The target is a nucleotidyltransferase domain-containing protein from Flavobacteriaceae.

Target sequence: MTNKTLNRIINYIKIVADPESIILFGSFAKGNNNLHSDIDLLLIMEDVYFKNILVNQISHFISELSLRSDVLIHSKKEIEIANKDSFSFLGSIIKEGKIIYTKLR

Starting nanobody, numbered sequentially along the chain: EVQLVESGGGLVQAGGSLRLFCAASGFPVSRYHIAWLRQAPGKRREWVALITPRGVPIYADSVKDRFTISRDNAKNTVSLQMNSLKPEDTAIYFCARGGRGNSLLWGQGTQVTVSS

Structure prediction before any mutation:
């Protein structure tokens, strides 16, 4: 996956989800990618009620680029709780993931 | 106080059109994902259309190409244009915004009845 393709994905997510930040995790975040590695993304959002709709839209867009993905959406409150436990799945994403977008103030 | 009020419902013949309005107070509609949901008698509530803070519409497959969601930031309203209406579109329609802690804020709803 190229940086151009990653930027297309980031821009689409900004348009449909308007997230506070995006964290890349999994093999792409650690620089250990192969031809069929998933792109794994955590979106941090204020409003998560419609997250299932947004996850479906974003995952579909990524699949049209011939990539597989895991897309997670969590609230700032959920992130704050998870940040206290780096051994949980979400806590490990926060600790080891790469922030690739943060909304400017 | 935050509030959503739906209007524009009514009785219409199949194949007809209707426009619903959602008036918001206490918050700007442009800062939230705003959805239209509907609930038919004896059925679960289902989402119909969503407009994002950036103004991008997203539709359920059942209404795609027939319904159009739009937003007027100056009037603080969201609307739903419904064309080519079918009897299965008969429902109470609600506009809704996500609340804090995964709660949902919605109004009292407006009835749409499509006769065959």
């Amino acid at each position: 996956m190229t940086n151009k393709t990653l930027n297309r994905i980031i821009n689409y997510i900004k348009i449909v989800a308007d997230p506070e930040s995006i964290i890349l995790f999994g093999s792409f975040a650690k620089g250990n990618n192969n031809l069929h590695s998933d792109i794994d993304l955590l979106l941090i959002m204020e409003d998560v009620y419609f997250k299932n709709i947004l996850v479906n839209q974003i995952s579909h867009f990524i699949s049209e680029l011939s990539l597989r993905s895991d897309v997670l959406i969590h609230s700032k409150k959920e992130i704050e709780i998870a940040n206290k436990d780096s051994f949980s799945f979400l806590g490990s994403i926060i600790k080891e993931g790469k922030i690739i977008y943060t909304k400017l103030r | 106080e935050v509030q959503l009020v739906e209007s524009g419902g009514g009785l219409v013949q199949a194949g007809g059109s209707l426009r619903l309005f959602c008036a918001a107070s206490g918050f700007p509609v442009s800062r939230y994902h705003i959805a239209w949901l509907r609930q038919a008698p004896g059925k679960r509530r289902e989402w119909v259309a969503l407009i994002t803070p950036r103004g991008v519409p997203i539709y359920a497959d059942s209404v795609k190409d027939r319904f159009t969601i739009s937003r007027d930031n100056a009037k603080n309203t969201v609307s739903l244009q419904m064309n080519s209406l079918k009897p299965e579109d008969t429902a109470i329609y609600f506009c809704a915004r996500g609340g804090r802690g995964n709660s949902l804020l919605w109004g009292q709803g407006t009835q749409v009845t499509v006769s065959s």

All structures and binding effects described here are computed predictions, and none has been measured.

The first candidate, Gly98→Ser in CDR3, is predicted to strengthen binding. Glycine only grazes target Asp47, Tyr49 and Phe50, whereas serine rests against Asp47 and forms a hydrogen bond with it. A small hydroxyl-bearing side chain appears to supply a polar partner for this acidic loop residue while taking up little room. This candidate becomes the parent, the best design so far and the basis for further mutations.

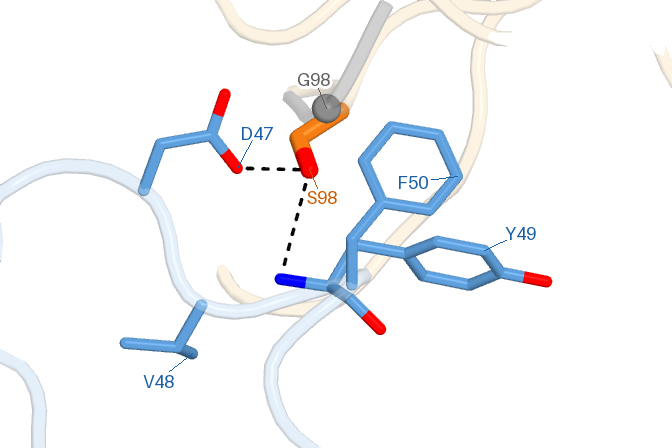
Gly98→Ser beside target Asp47, Tyr49 and Phe50, with the old side chain in gray, the new one in orange and target residues in blue. Each close-up shows one of several predicted models, with close polar atoms joined by dashes; the text counts only contacts that most of the models share.

Leu50→Val in CDR2 is predicted to weaken binding greatly. Leucine packs against target Phe50, but valine, one carbon shorter, makes only marginal contact with that ring and with target Ile53. Hydrophobic character alone seems insufficient without the reach of leucine, which is retained.

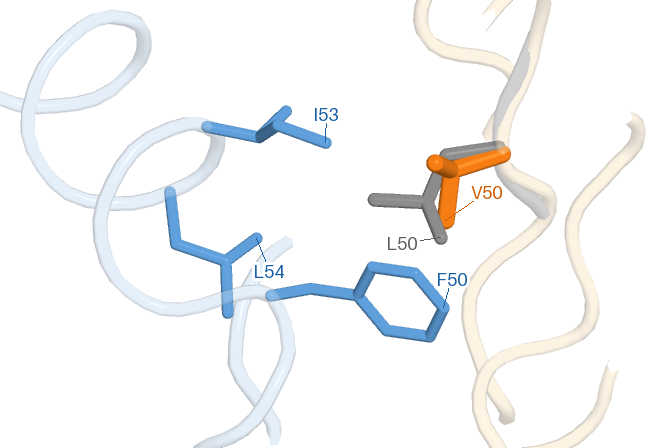
Leu50→Val with target Phe50, Ile53 and Leu54.

A large predicted weakening also follows Leu50→Tyr. No reliable binding pose emerges, so the tyrosine's contacts cannot be described. With both a smaller and a larger side chain disfavored, the likely requirement is a close shape match to target Phe50, and leucine stays.

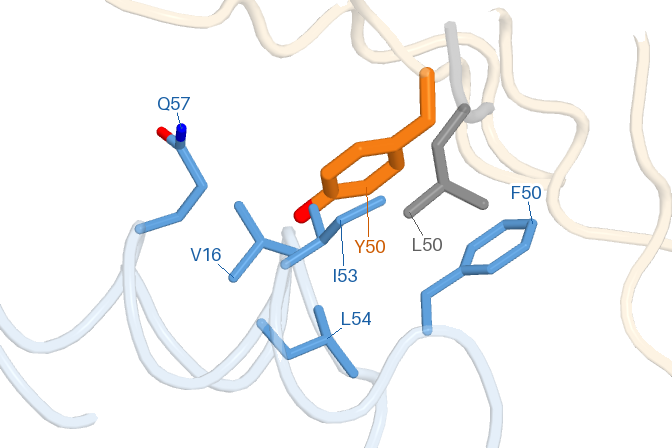
Leu50→Tyr with target Val16, Phe50, Ile53, Leu54 and Gln57.

Asn102→Ser in CDR3 is predicted to weaken binding and is dropped. Both side chains merely brush target Val48 and Tyr49, so the contacts do not account for the difference.

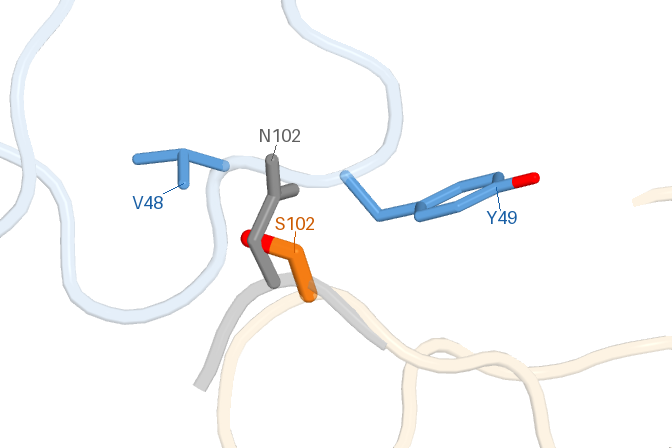
Asn102→Ser near target Val48 and Tyr49.

With Leu104→Arg, also in CDR3, predicted binding is weaker. Leucine lies against both Tyr49 and Phe50 of the target, while arginine keeps only the Tyr49 contact and gains no salt bridge. These adjacent aromatic rings are probably better served by a compact nonpolar side chain than by a long, charged one. The parent keeps leucine.

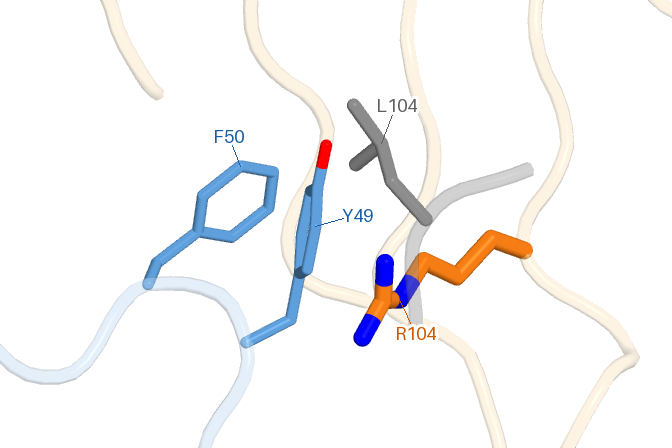
Leu104→Arg beside target Tyr49 and Phe50.

Asn102→Gly is predicted to weaken binding as well. The faint contact with target Val48 disappears, leaving only a slight one with Tyr49. Because serine preserves both and is still disfavored, this loss is an unconvincing explanation. Asparagine may instead help to shape CDR3, and it remains in place.

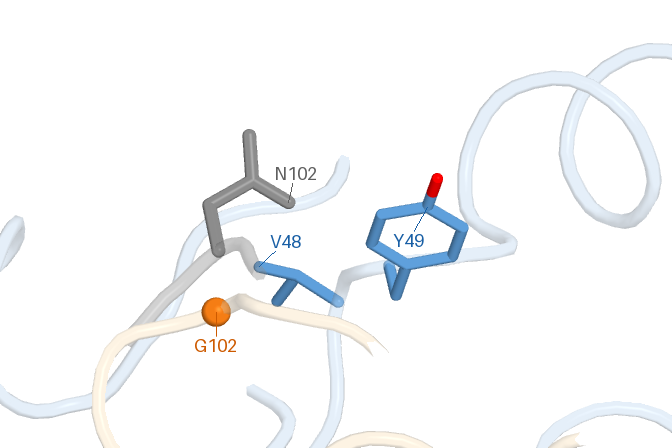
Asn102→Gly near target Val48 and Tyr49.

Pro53→Arg in CDR2 leaves predicted binding essentially unchanged. Proline packs against target Asp18, whereas arginine forms salt bridges with both Asp18 and Asp47. Elsewhere, binder Arg54 gains packing on target Asp18, binder Ile58 meets target Ile53, and binder Gly101 makes a backbone-to-backbone hydrogen bond with target Glu46. However, binder His33 and Thr52 lose their hydrogen bonds to the backbones of target Val16 and Ile15, respectively, and His33 parts from target Leu54. The gains and losses plausibly cancel, and the parent is unchanged.

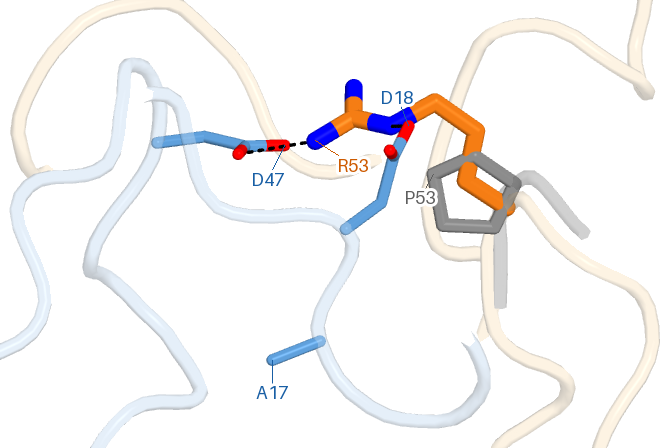
Pro53→Arg with target Ala17, Asp18 and Asp47.

Ser98→Phe is predicted to weaken binding sharply, and the candidate cannot be placed on the target with confidence. Phenylalanine has no hydroxyl to replace the serine's hydrogen bond with target Asp47, and its ring may be too bulky for the site. It is not adopted.

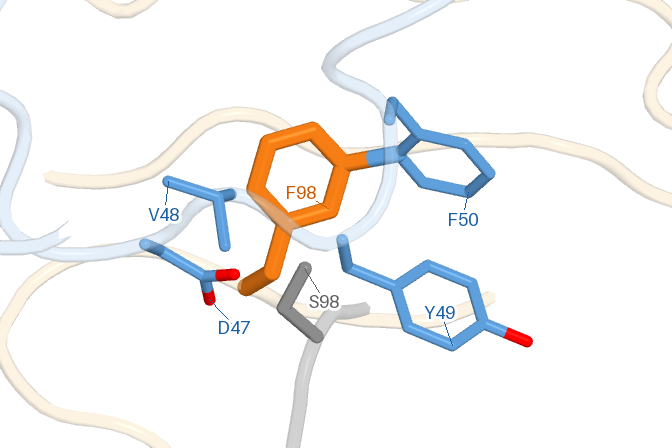
Ser98→Phe with target Asp47, Val48, Tyr49 and Phe50.

For Ser98→Ile, the prediction is again much weaker binding with no dependable pose. Glycine also lacks the hydrogen bond to target Asp47 yet gives a well-defined complex, which suggests that nonpolar bulk is a problem in itself here. Serine is kept.

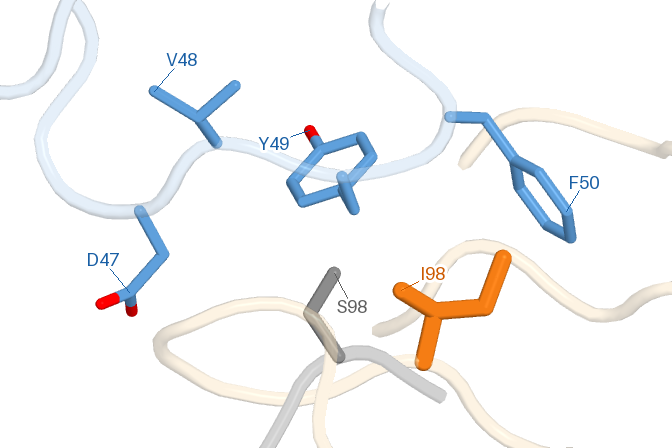
Ser98→Ile with target Asp47, Val48, Tyr49 and Phe50.

His33→Asp in CDR1 is predicted to weaken binding severely. Histidine hydrogen-bonds to the backbone of target Val16 and packs against Ala17, Phe50 and Leu54, while the aspartate candidate has no trustworthy pose. A short, charged side chain may be a poor substitute on this largely nonpolar surface, at least in the present parent, and the mutation is discarded.

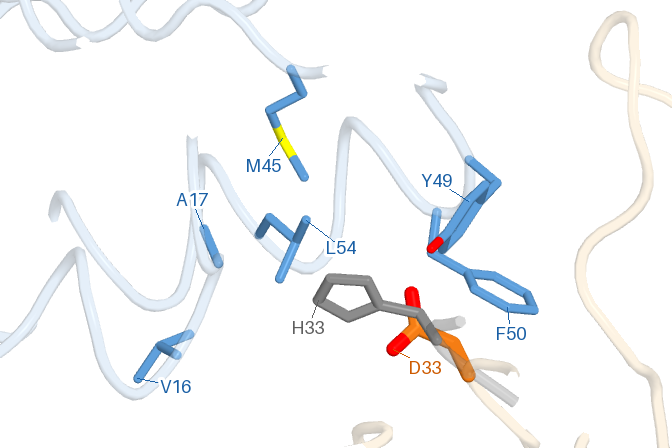
His33→Asp with target Val16, Ala17, Phe50 and Leu54.

The double mutation His33→Met/Val56→Phe, spanning CDR1 and CDR2, is predicted to strengthen binding. Methionine maintains packing on target Phe50 and Leu54 but gives up the Ala17 contact and the hydrogen bond to Val16. At binder position 56, valine packs only on target Ile15, whereas phenylalanine spreads across Tyr12, Ile15, Val16 and Gln57. Binder Ile58 also gains contact with target Ile53, and binder Ser98 loses its packing on target Asp47 while keeping the hydrogen bond. Broader coverage of the target's helical surface is a plausible benefit, although this candidate cannot separate the effects of the two mutations. Both pass into the new parent.

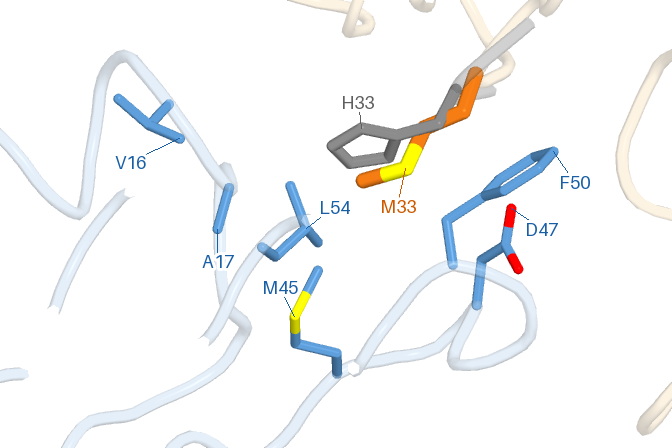
The His33→Met site of the double mutant, with target Val16, Ala17, Asp47, Phe50 and Leu54.

Met33→Asp/Pro53→Arg has no appreciable effect on predicted binding. Aspartate still contacts target Phe50 but no longer reaches Leu54. Proline is only marginally in touch with target Asp18 in this parent, and arginine packs against that residue and forms a salt bridge with target Asp47. The added charge pair may offset the reduced nonpolar packing, and the result shows that Asp33 can be accommodated in some sequence contexts. Neither mutation is carried forward from this candidate.

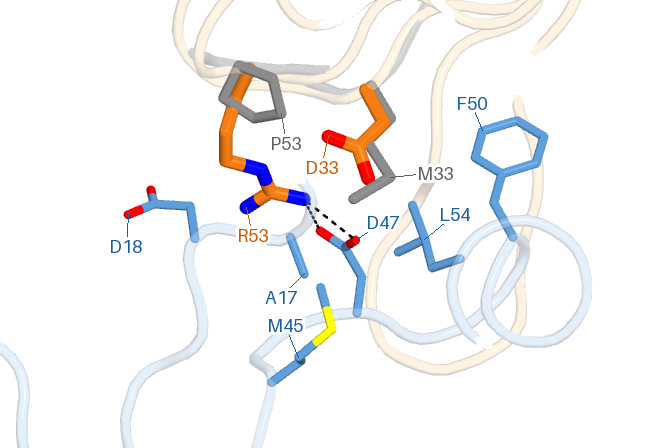
Met33→Asp/Pro53→Arg with target Asp18, Asp47, Phe50 and Leu54.

Ile58→Arg in CDR2 is predicted to weaken binding substantially. Isoleucine sits against Ile53 and Gln57 on a target helix, and with arginine the position of the nanobody becomes uncertain. A long, charged side chain probably fits this uncharged patch poorly, so isoleucine is retained.

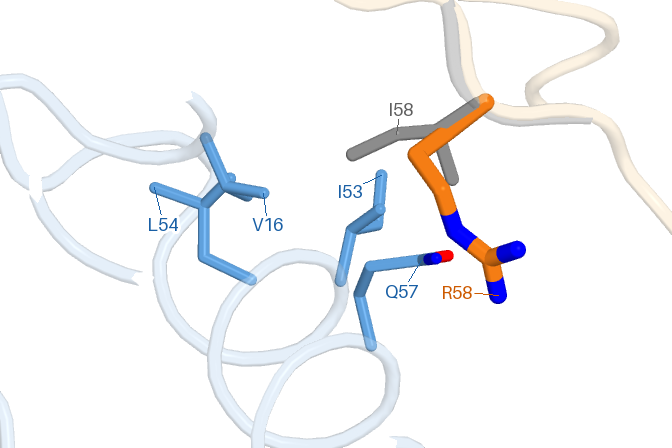
Ile58→Arg, with the variant laid onto the parent's pose, beside target Val16, Ile53, Leu54 and Gln57.

Predicted binding weakens with Met33→Tyr. Tyrosine preserves the packing on target Phe50 and Leu54, adds contact with Asp47 and hydrogen-bonds to the backbone of Ala17, while binder Thr52 loses its packing on target Val16. The large ring may nudge CDR2 away from the target, though the contacts alone do not clearly explain the result. Methionine stays, despite making fewer interactions.

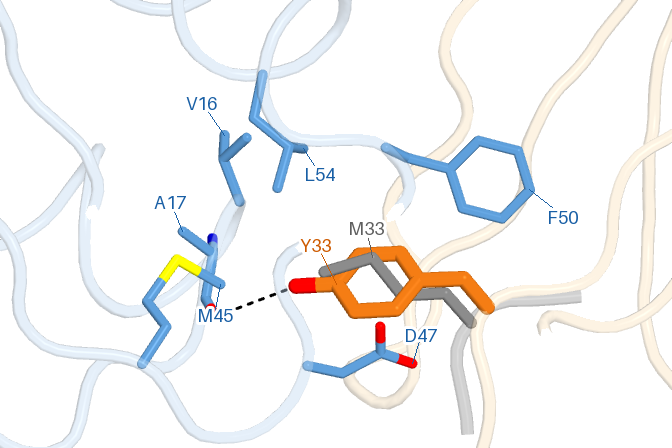
Met33→Tyr with target Val16, Ala17, Asp47, Phe50 and Leu54.

Ser103→Arg in CDR3 makes little difference to predicted binding. Either residue only skims target Tyr49, and the new charge finds no partner, consistent with a position at the edge of the interface. The parent is kept.

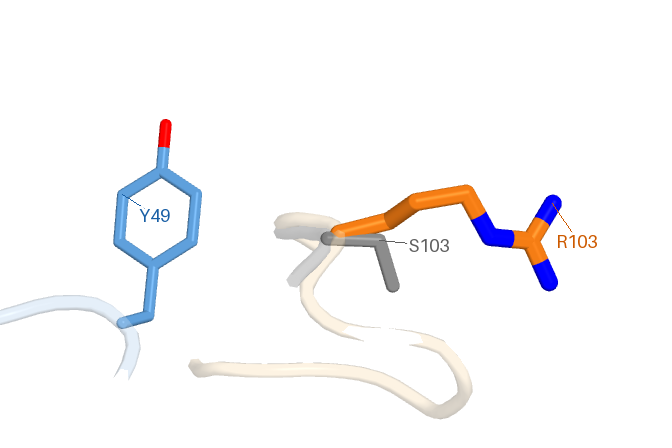
Ser103→Arg near target Tyr49.

Pro53→Arg, now introduced alone into the parent carrying Met33 and Phe56, is predicted to strengthen binding. A salt bridge with target Asp18 replaces the proline's glancing contact, and binder Met33 gains packing on target Asp47. These gains apparently outweigh the proximity of the arginine to the like-charged target Lys103. The same mutation is neutral in the earlier parent, where it costs hydrogen bonds to the target backbone, but no such losses occur here. Comparison with the neutral Met33→Asp/Pro53→Arg candidate also suggests that methionine is preferable to aspartate alongside Arg53. This candidate becomes the parent.

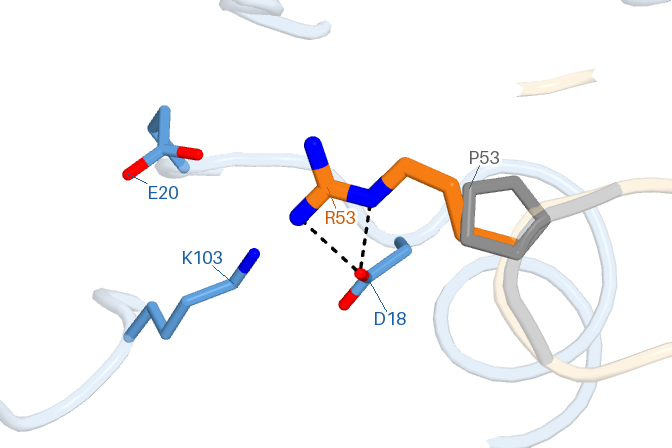
Pro53→Arg with target Asp18, Glu20 and Lys103.

Phe56→Val, which restores the starting residue, is predicted to weaken binding markedly. Valine retains contact with target Ile15 and Val16 but falls short of Tyr12 and Gln57, and binder Thr52 loses its hydrogen bond to the backbone of target Val16. This single change isolates the value of Phe56 in the current parent, where the ring seems both to cover more surface and to steady the neighboring part of CDR2. Phenylalanine is retained.

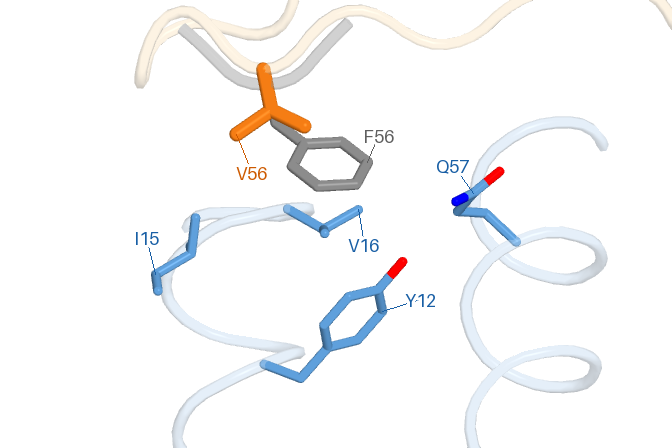
Phe56→Val with target Tyr12, Ile15, Val16 and Gln57.

The best design overall carries His33→Met/Pro53→Arg/Val56→Phe/Gly98→Ser. Its interface is modelled with confidence, and it is predicted to bind much more strongly than the starting nanobody.

Final sequence: EVQLVESGGGLVQAGGSLRLFCAASGFPVSRYMIAWLRQAPGKRREWVALITRRGFPIYADSVKDRFTISRDNAKNTVSLQMNSLKPEDTAIYFCARSGRGNSLLWGQGTQVTVSS

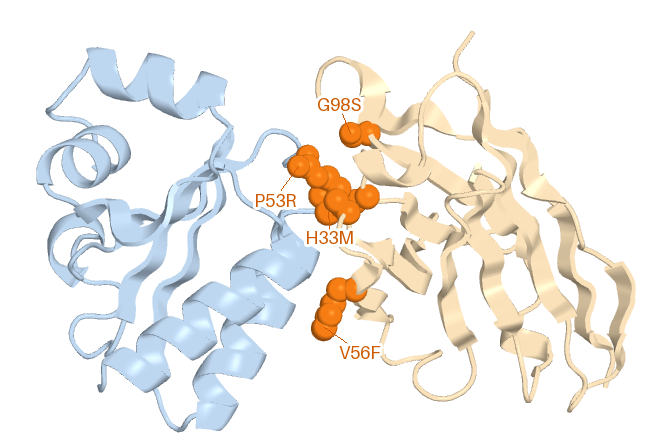
The whole final complex, with the target in pale blue, the binder in pale orange and the side chains that differ from the start as orange spheres.

For this target, the predictions favor closely fitted nonpolar side chains around its Tyr49, Phe50, Ile53 and Leu54. Binder Leu50 packs on target Phe50 and Ile53, binder Ile58 on target Ile53 and Gln57, and binder Leu104 on target Tyr49 and Phe50. Binder Ala35 and framework Trp47 add to this patch but are not varied. At binder position 33, flexible methionine fares better than tyrosine or aspartate, although its advantage over histidine is never isolated. Binder position 56 is best served by the broad ring of phenylalanine, which spans target Tyr12, Ile15, Val16 and Gln57, next to the hydrogen bond from binder Thr52 to the Val16 backbone.

The target's acidic loop residues favor specific polar partners: a small hydrogen-bonding serine at binder position 98 for Asp47, and arginines at binder positions 53 and 54 for Asp18. The benefit of Arg53 appears only when the surrounding contacts are preserved. Asparagine is preferred at binder position 102 for reasons the contacts leave open, while position 103 tolerates serine or arginine. In the binder, the predictions argue against shrinking or enlarging Leu50, shrinking Phe56, placing nonpolar bulk at position 98, and putting arginine in place of Ile58 or Leu104.